Interviewer: The surface this nanobody covers is a mostly helical patch of an archaeal PIN domain-containing protein, mixing hydrophobic and polar side chains.

The target sequence is MIVIDASAIAKYILKEEGWEHLEQYLAMGPVSVDHALLEVTNAVWKHFVLYEWVDKEIAEKMFRAIDLLPNVIPFERFQGYLKEAREIAVECRISVYDSLYISQARKYGTLLTSDKKQGKIAEGLGINVIFI

The starting nanobody is QVQLQESGGGLVQAGGSLRLSCAVSGITFKSAWMYWYRQAPGKQRELVAIITVLEWIKYADSAKGRFTISRDNTKNTVYLQMDNLKPEDTAVYYCNALRRKVQYWGQGTQVTVSS

Modelled complex:
């Protein structure tokens, strides 16, 4: 089973270059942690409010898309991964937030990420990584 | 056990309108990508419209501006509103669902547009 992190979800929702390649993985039924919903929502907010890269109509469609993500991605509670995530965060000197996905990917075997630094750390821990 | 049942086809004069429906059972509809295809006699089946699980929509060039795809997750139904119909829209229209890498097909509904 594939763990999809907030970077990959955000790439899809924001339609960043290459976002279409994520369709095949979403059709497979990937898993994530619920914190990803908060991270992706904030990314859309930044694009609309801070950066003004998207207008109101586009932002509303993106927020609607985030509301529908649970229909396609099972989101597990982050609390179940928190203990291992803080150990990874301390050991690898990365955020606890990023470590949640690495901890989940240790359980399920594969991490799908658009963050090269995140993916390299996961590979160093023996996790199979799909870079997009 | 999985069933896709199209309805709403028929005979219509050019310039007219039809609304196709596809009722889906046996799978979790709200997690399915939904498609409309059509196949005219002697032609290959071609894509008409897509509505994703996130309600993102794409149309084939032949459908843009005339056809509208929509979905109702509470009724497990996808729709194709077809306006300003032309004789070249004559085809069997098929509903298709993609879920968990498996595709499911309806039996199709005939649309015939007379000049």
């Amino acid at each position: 089973m594939i763990v999809i992190d907030a970077s990959a979800i955000a790439k899809y929702i924001l339609k960043e270059e290459g976002w279409e390649h994520l369709e095949q993985y979403l059709a497979m039924g990937p898993v994530s942690v619920d914190h990803a919903l908060l991270e992706v929502t904030n990314a859309v907010w930044k694009h609309f409010v801070l950066y003004e890269w998207v207008d109101k109509e586009i932002a509303e469609k993106m927020f609607r898309a985030i509301d529908l993500l649970p229909n396609v991605i099972p989101f597990e509670r982050f609390q179940g991964y928190l203990k291992e995530a803080r150990e990874i965060a301390v050991e690898c000197r990365i955020s606890v937030y990023d470590s949640l996905y690495i901890s989940q990917a240790r359980k399920y075997g594969t991490l799908l990420t658009s963050d090269k630094k995140q993916g390299k750390i996961a590979e160093g821990l023996g996790i199979n990584v799909i870079f997009i | 056990q999985v069933q896709l049942q199209e309805s709403g086809g028929g005979l219509v004069q050019a310039g007219g309108s039809l609304r196709l429906s596809c009722a889906v059972s046996g799978i979790t509809f709200k997690s399915a990508w939904m498609y409309w295809y059509r196949q005219a006699p002697g032609k290959q089946r071609e894509l008409v419209a897509i509505i994703t699980v996130l309600e993102w929509i794409k149309y084939a060039d032949s459908a843009k501006g005339r056809f509208t795809i929509s979905r109702d997750n509470t009724k497990n139904t996808v729709y194709l509103q077809m306006d300003n119909l032309k004789p070249e829209d004559t085809a069997v229209y098929y509903c298709n669902a993609l879920r968990r890498k498996v595709q499911y097909w309806g039996q199709g509904t005939q649309v015939t547009v007379s000049s």

With each chain numbered sequentially, how do they meet?

Designer: Every structure and binding effect here is a computed prediction, not a measurement. In the binder's CDR2, L54 lies against target Y12, A65, L68 and L69, and W56 against Y12, I13, K15, W19 and A65. Binder E55 forms a salt bridge with target R64. In CDR1, W33 hydrogen-bonds to target E23 and rests on L26, A27 and V72. In CDR3, R100 and K101 make backbone hydrogen bonds to target A27.

Interviewer: Do the binder changes L54M and R100Y weaken or strengthen binding?

Designer: Neither; predicted binding is about steady, so the starting design remains the baseline. Methionine, flexible and hydrophobic, reaches the same four target residues as leucine. Y100 gives up the backbone bond to target A27 and lies against G29 instead.

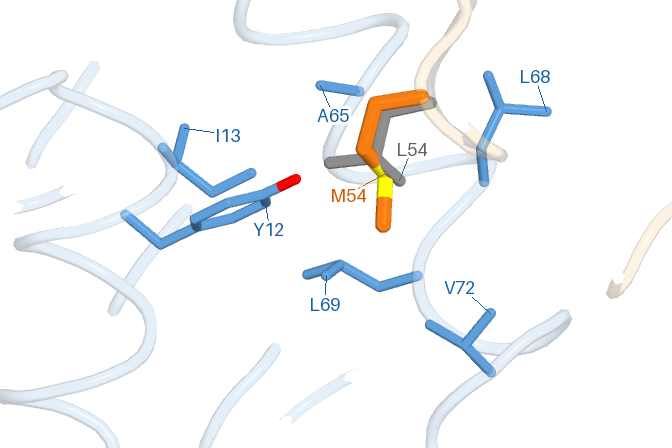
L54M near target Y12, A65, L68 and L69, with the old side chain gray, the new one orange and target residues blue. Dashes in these pictures mark polar contacts in a single prediction; the discussion ignores those that don't recur across predictions.

Interviewer: Where does a variant with E55D and W56L stand against the baseline?

Designer: Far behind in the prediction, with no reliable placement on the target. Aspartate shortens the reach toward target R64, and leucine lacks tryptophan's broad face. Either could be responsible.

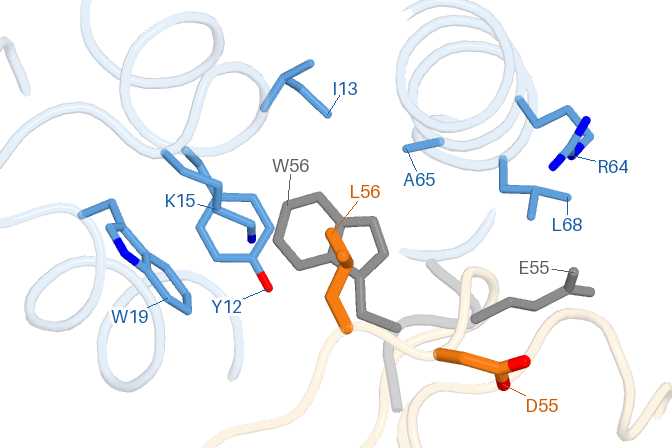
W56L and E55D with target Y12, K15, W19, R64 and L68.

Interviewer: Describe how the variant with L98Y and R100N binds.

Designer: More weakly than the baseline, in the model. Y98 sits against target A27, which leucine only grazes, and N100 keeps the backbone bond. But binder W33 loses its hydrogen bond to target E23, so the bulkier CDR3 residue may shift the fit.

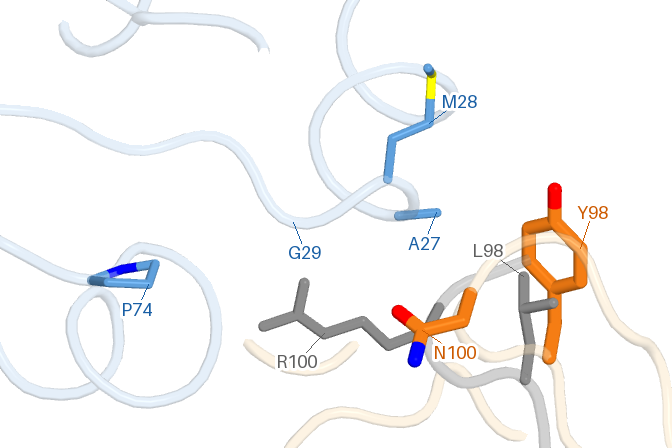
R100N and L98Y beside target A27, M28 and G29.

Interviewer: What do L54I and W56M do to recognition of the target?

Designer: Predicted recognition suffers badly, and the binder has no convincing position. Isoleucine branches closer to the backbone than leucine, and methionine has no ring to lay against target Y12 and W19. Being hydrophobic is apparently not enough.

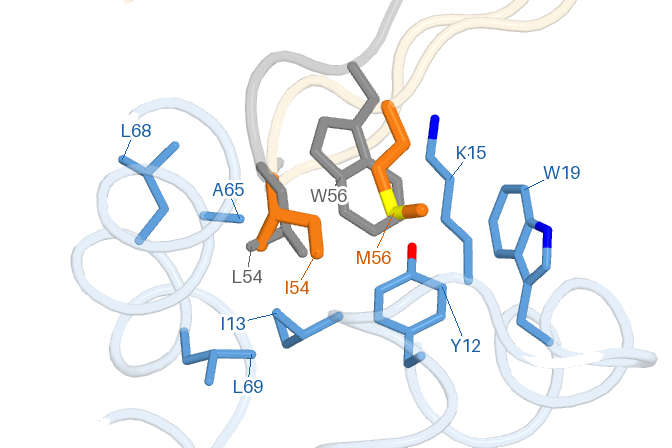
L54I and W56M with target Y12, W19, A65, L68 and L69.

Interviewer: With W56F and R100E, does it bind more or less avidly?

Designer: Less avidly, by prediction. F56 keeps most of tryptophan's neighbours but loses target I13, as might happen with a smaller ring. E100 reverses the charge and only brushes target A27, without the backbone bond. I can't divide the cost between them.

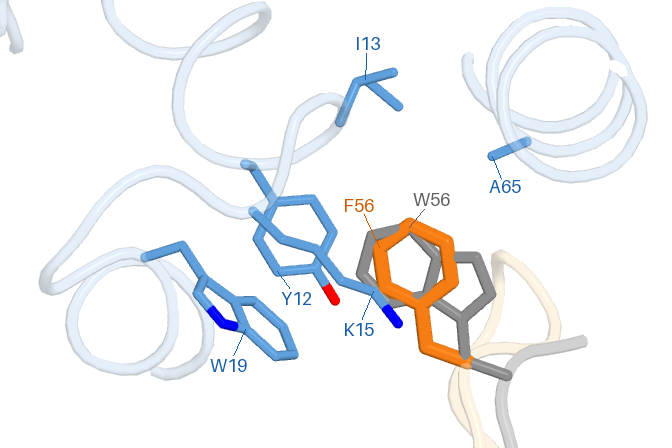
W56F among target Y12, I13, K15, W19 and A65.

Interviewer: Evaluate the effect of E55Y and L98I on affinity.

Designer: Predicted affinity falls sharply, and the modelled arrangement is too uncertain to read. Tyrosine cannot make glutamate's salt bridge with target R64. That is a plausible cause, since binder L98 has little contact to lose, though isoleucine could alter the loop.

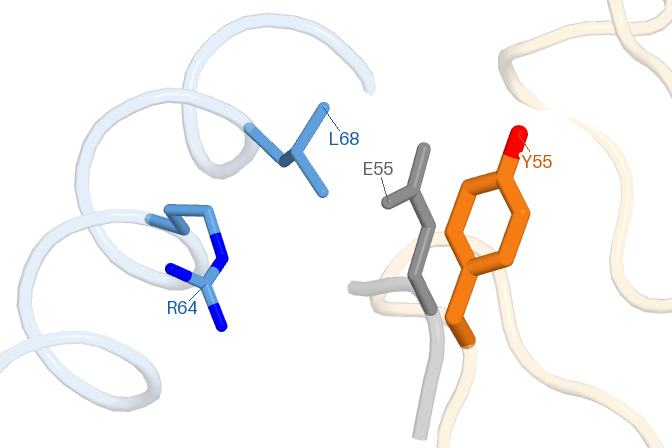
E55Y beside target R64 and L68.

Interviewer: Do S31F and L54F strengthen or weaken binding?

Designer: They are predicted to weaken it greatly, leaving no dependable pose. Binder S31 just skims target N71, while L54 sits in the hydrophobic patch around L68. Two added rings may be hard to accommodate in this design.

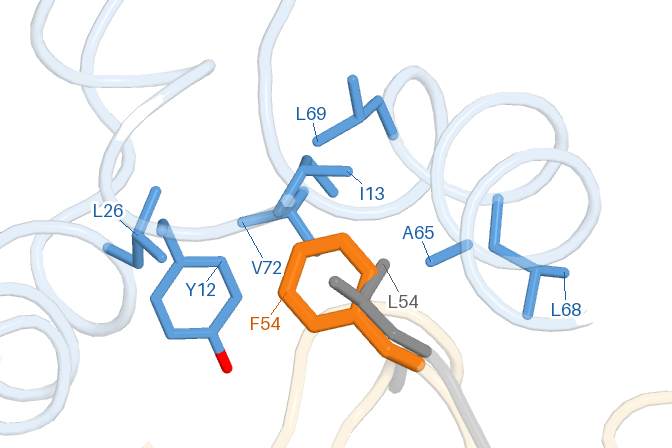
L54F with target Y12, A65, L68, L69 and V72.

Interviewer: And where does L54F paired with E55D stand?

Designer: Behind the baseline in predicted binding, again without a trustworthy pose. The pair enlarges the residue facing target L68 and shortens the acid facing R64, which might upset how CDR2 sits.

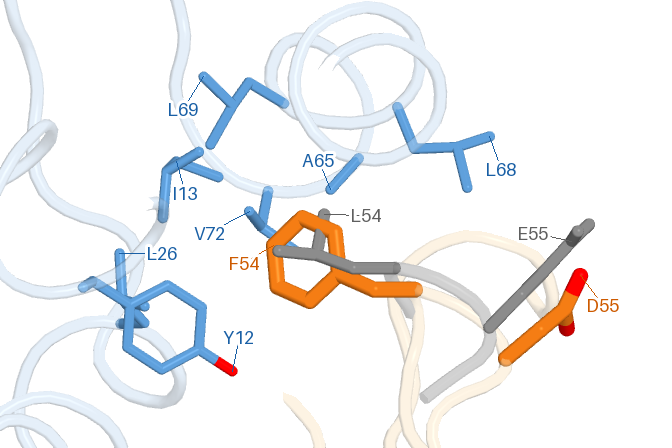
L54F and E55D near target Y12, A65, L68 and L69.

Interviewer: How does the variant with S31N and L54R bind?

Designer: Much more weakly, the model says, and its position is unresolved. Arginine brings a charge to leucine's hydrophobic surroundings, probably a poor match, although asparagine near target N71 could contribute.

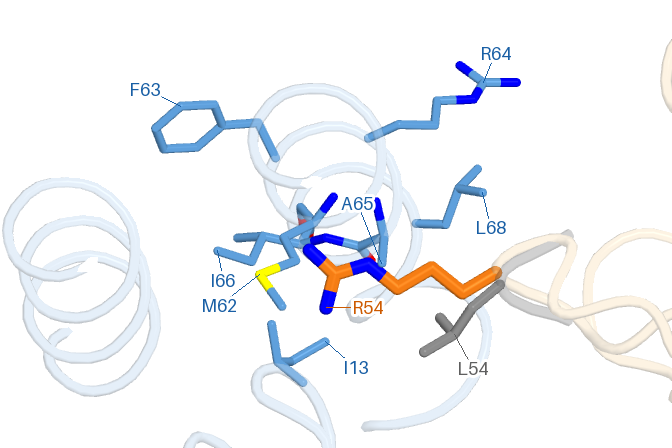
L54R, with the variant laid onto the earlier design's pose, near target I13, R64, A65 and L68.

Interviewer: How do K30S and W56L affect recognition?

Designer: It suffers greatly in the prediction, with no clear docking. Serine removes the long side chain resting on target N71. W56L has now fared badly with two different partners, which suggests the missing aromatic ring matters.

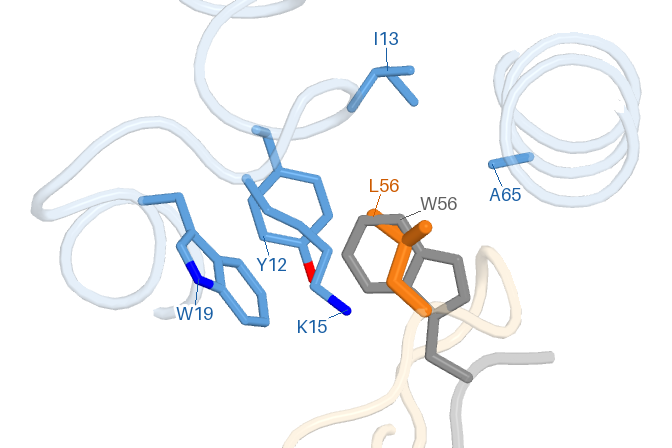
W56L with target Y12, I13, K15, W19 and A65.

Interviewer: Is binding more or less avid with S31A and V53P?

Designer: More avid, as predicted, and this becomes the baseline. A31 still only skims target N71, P53 rests on V72 as valine does, and binder W33 actually loses its bond to E23. The contacts don't explain the gain. Proline restricts the backbone and may hold CDR2 in a useful shape.

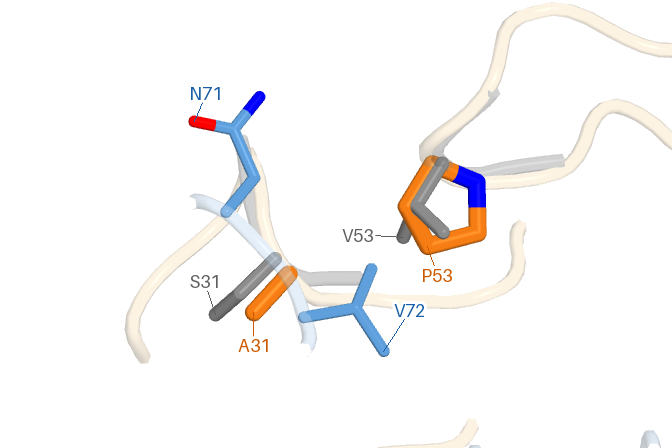
V53P and S31A beside target N71 and V72.

Interviewer: On that baseline, what do T52N and L54F do to affinity?

Designer: Predicted affinity increases, and both changes are carried forward. Where T52 hardly meets target E23, N52 hydrogen-bonds to Y12. F54 keeps leucine's neighbours and adds target V72. Binder W33 regains its bond to E23 and also rests against it. Since L54F appears in two earlier setbacks, its value seems to depend on its surroundings, perhaps N52 or P53.

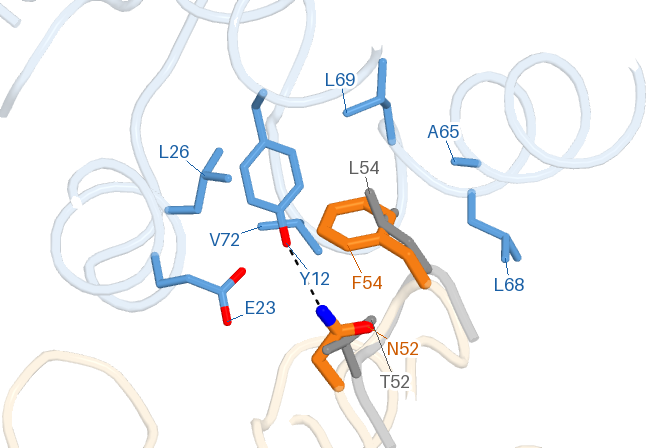
L54F and T52N with target Y12, E23, L68, L69 and V72.

Interviewer: Do K30R and L98F weaken or strengthen binding?

Designer: They weaken it in the model. R30 lies on target N71 as lysine does, and F98 on A27 as leucine now does. Binder N52 even gains a bond to target E23, so the contacts offer no explanation. Both rounds with a ring at 98 lose ground, hinting that space there is limited.

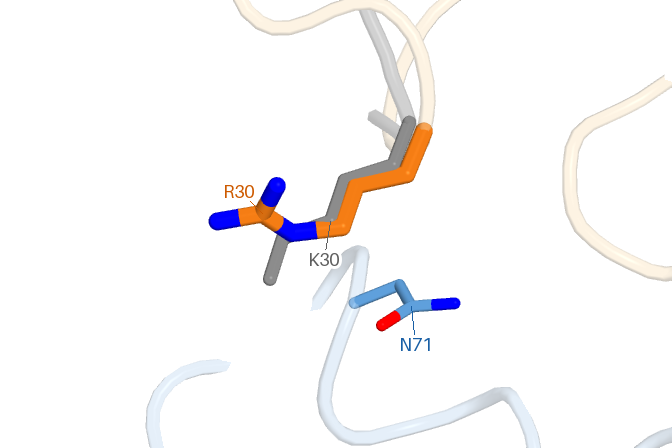
K30R beside target N71.

Interviewer: Where do W56Y and R100Q leave the design?

Designer: Roughly level in predicted binding, so the baseline stays. Y56 touches target Y12, K15, W19 and A65, just as tryptophan does in this baseline, suggesting that its ring can stand in. Q100 loses the backbone bond to target A27, while binder N52 picks up one to E23.

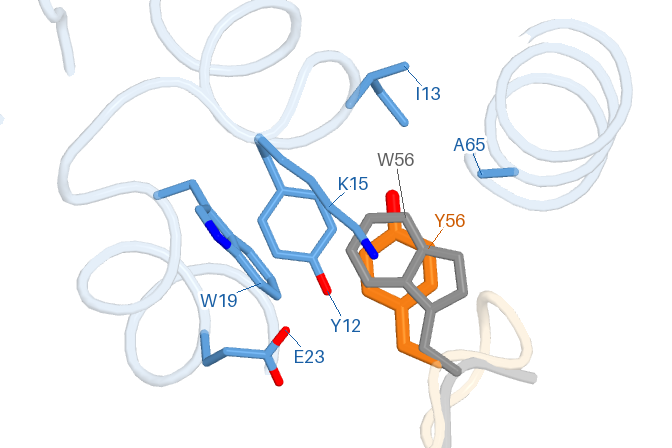
W56Y among target Y12, K15, W19 and A65.

Interviewer: Describe binding with W33F and R100P.

Designer: It is predicted to be far weaker. F33 still touches target E23 and A27, but lacks tryptophan's ring NH for the E23 bond and no longer reaches L26 or V72. P100 trades the backbone bond to A27 for contact with target M28, and a new bond from binder N52 to E23 doesn't compensate. Other variants lose the A27 bond and hold level, so I suspect W33F, though proline could also distort CDR3.

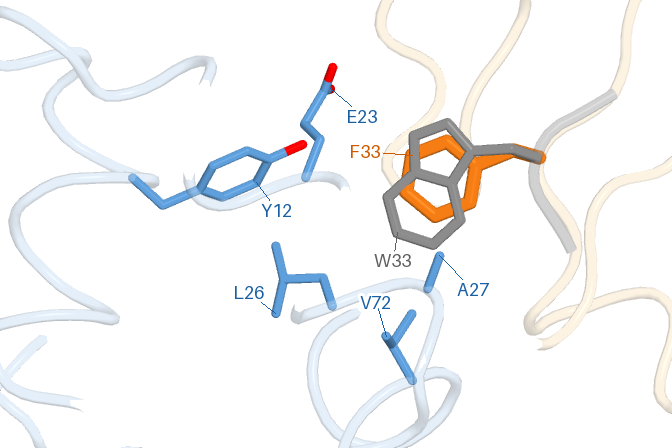
W33F with target E23, L26, A27 and V72.

Interviewer: Which design comes out best overall?

Designer: The one carrying S31A, T52N, V53P and L54F. Its predicted binding is far better than the starting design's, with moderate confidence in the interface.

Its sequence is QVQLQESGGGLVQAGGSLRLSCAVSGITFKAAWMYWYRQAPGKQRELVAIINPFEWIKYADSAKGRFTISRDNTKNTVYLQMDNLKPEDTAVYYCNALRRKVQYWGQGTQVTVSS

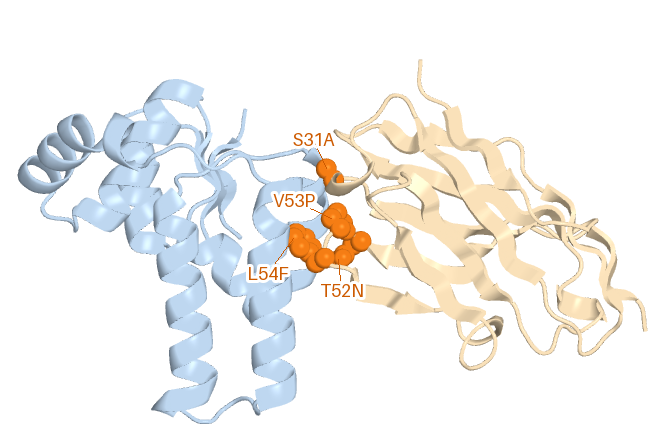
The whole final complex, with the target pale blue, the binder pale orange and side chains that differ from the start as orange spheres.

Interviewer: What does this target want from a binder?

Designer: The changes come in pairs, so individual preferences are inferences. The predictions favor an aromatic core: tryptophan at binder 33, reaching target E23, L26, A27 and V72, and tryptophan or possibly tyrosine at 56, against Y12, K15, W19 and A65. They favor a hydrophobic residue at 54 for the patch around target L68 and L69, with phenylalanine doing best alongside proline at 53 and an asparagine at 52 that bonds to Y12. At the edges, the best design keeps small A31, K30 on target N71, L98 and R100 on A27, and K101 on M28, with position 100 tolerating some variety.

They argue against leucine or methionine at 56, a smaller ring at 33, a positive charge at 54 and aromatic bulk at 98. They also favor keeping E55, since every variant replacing it loses ground, although its salt bridge is not seen in the final model.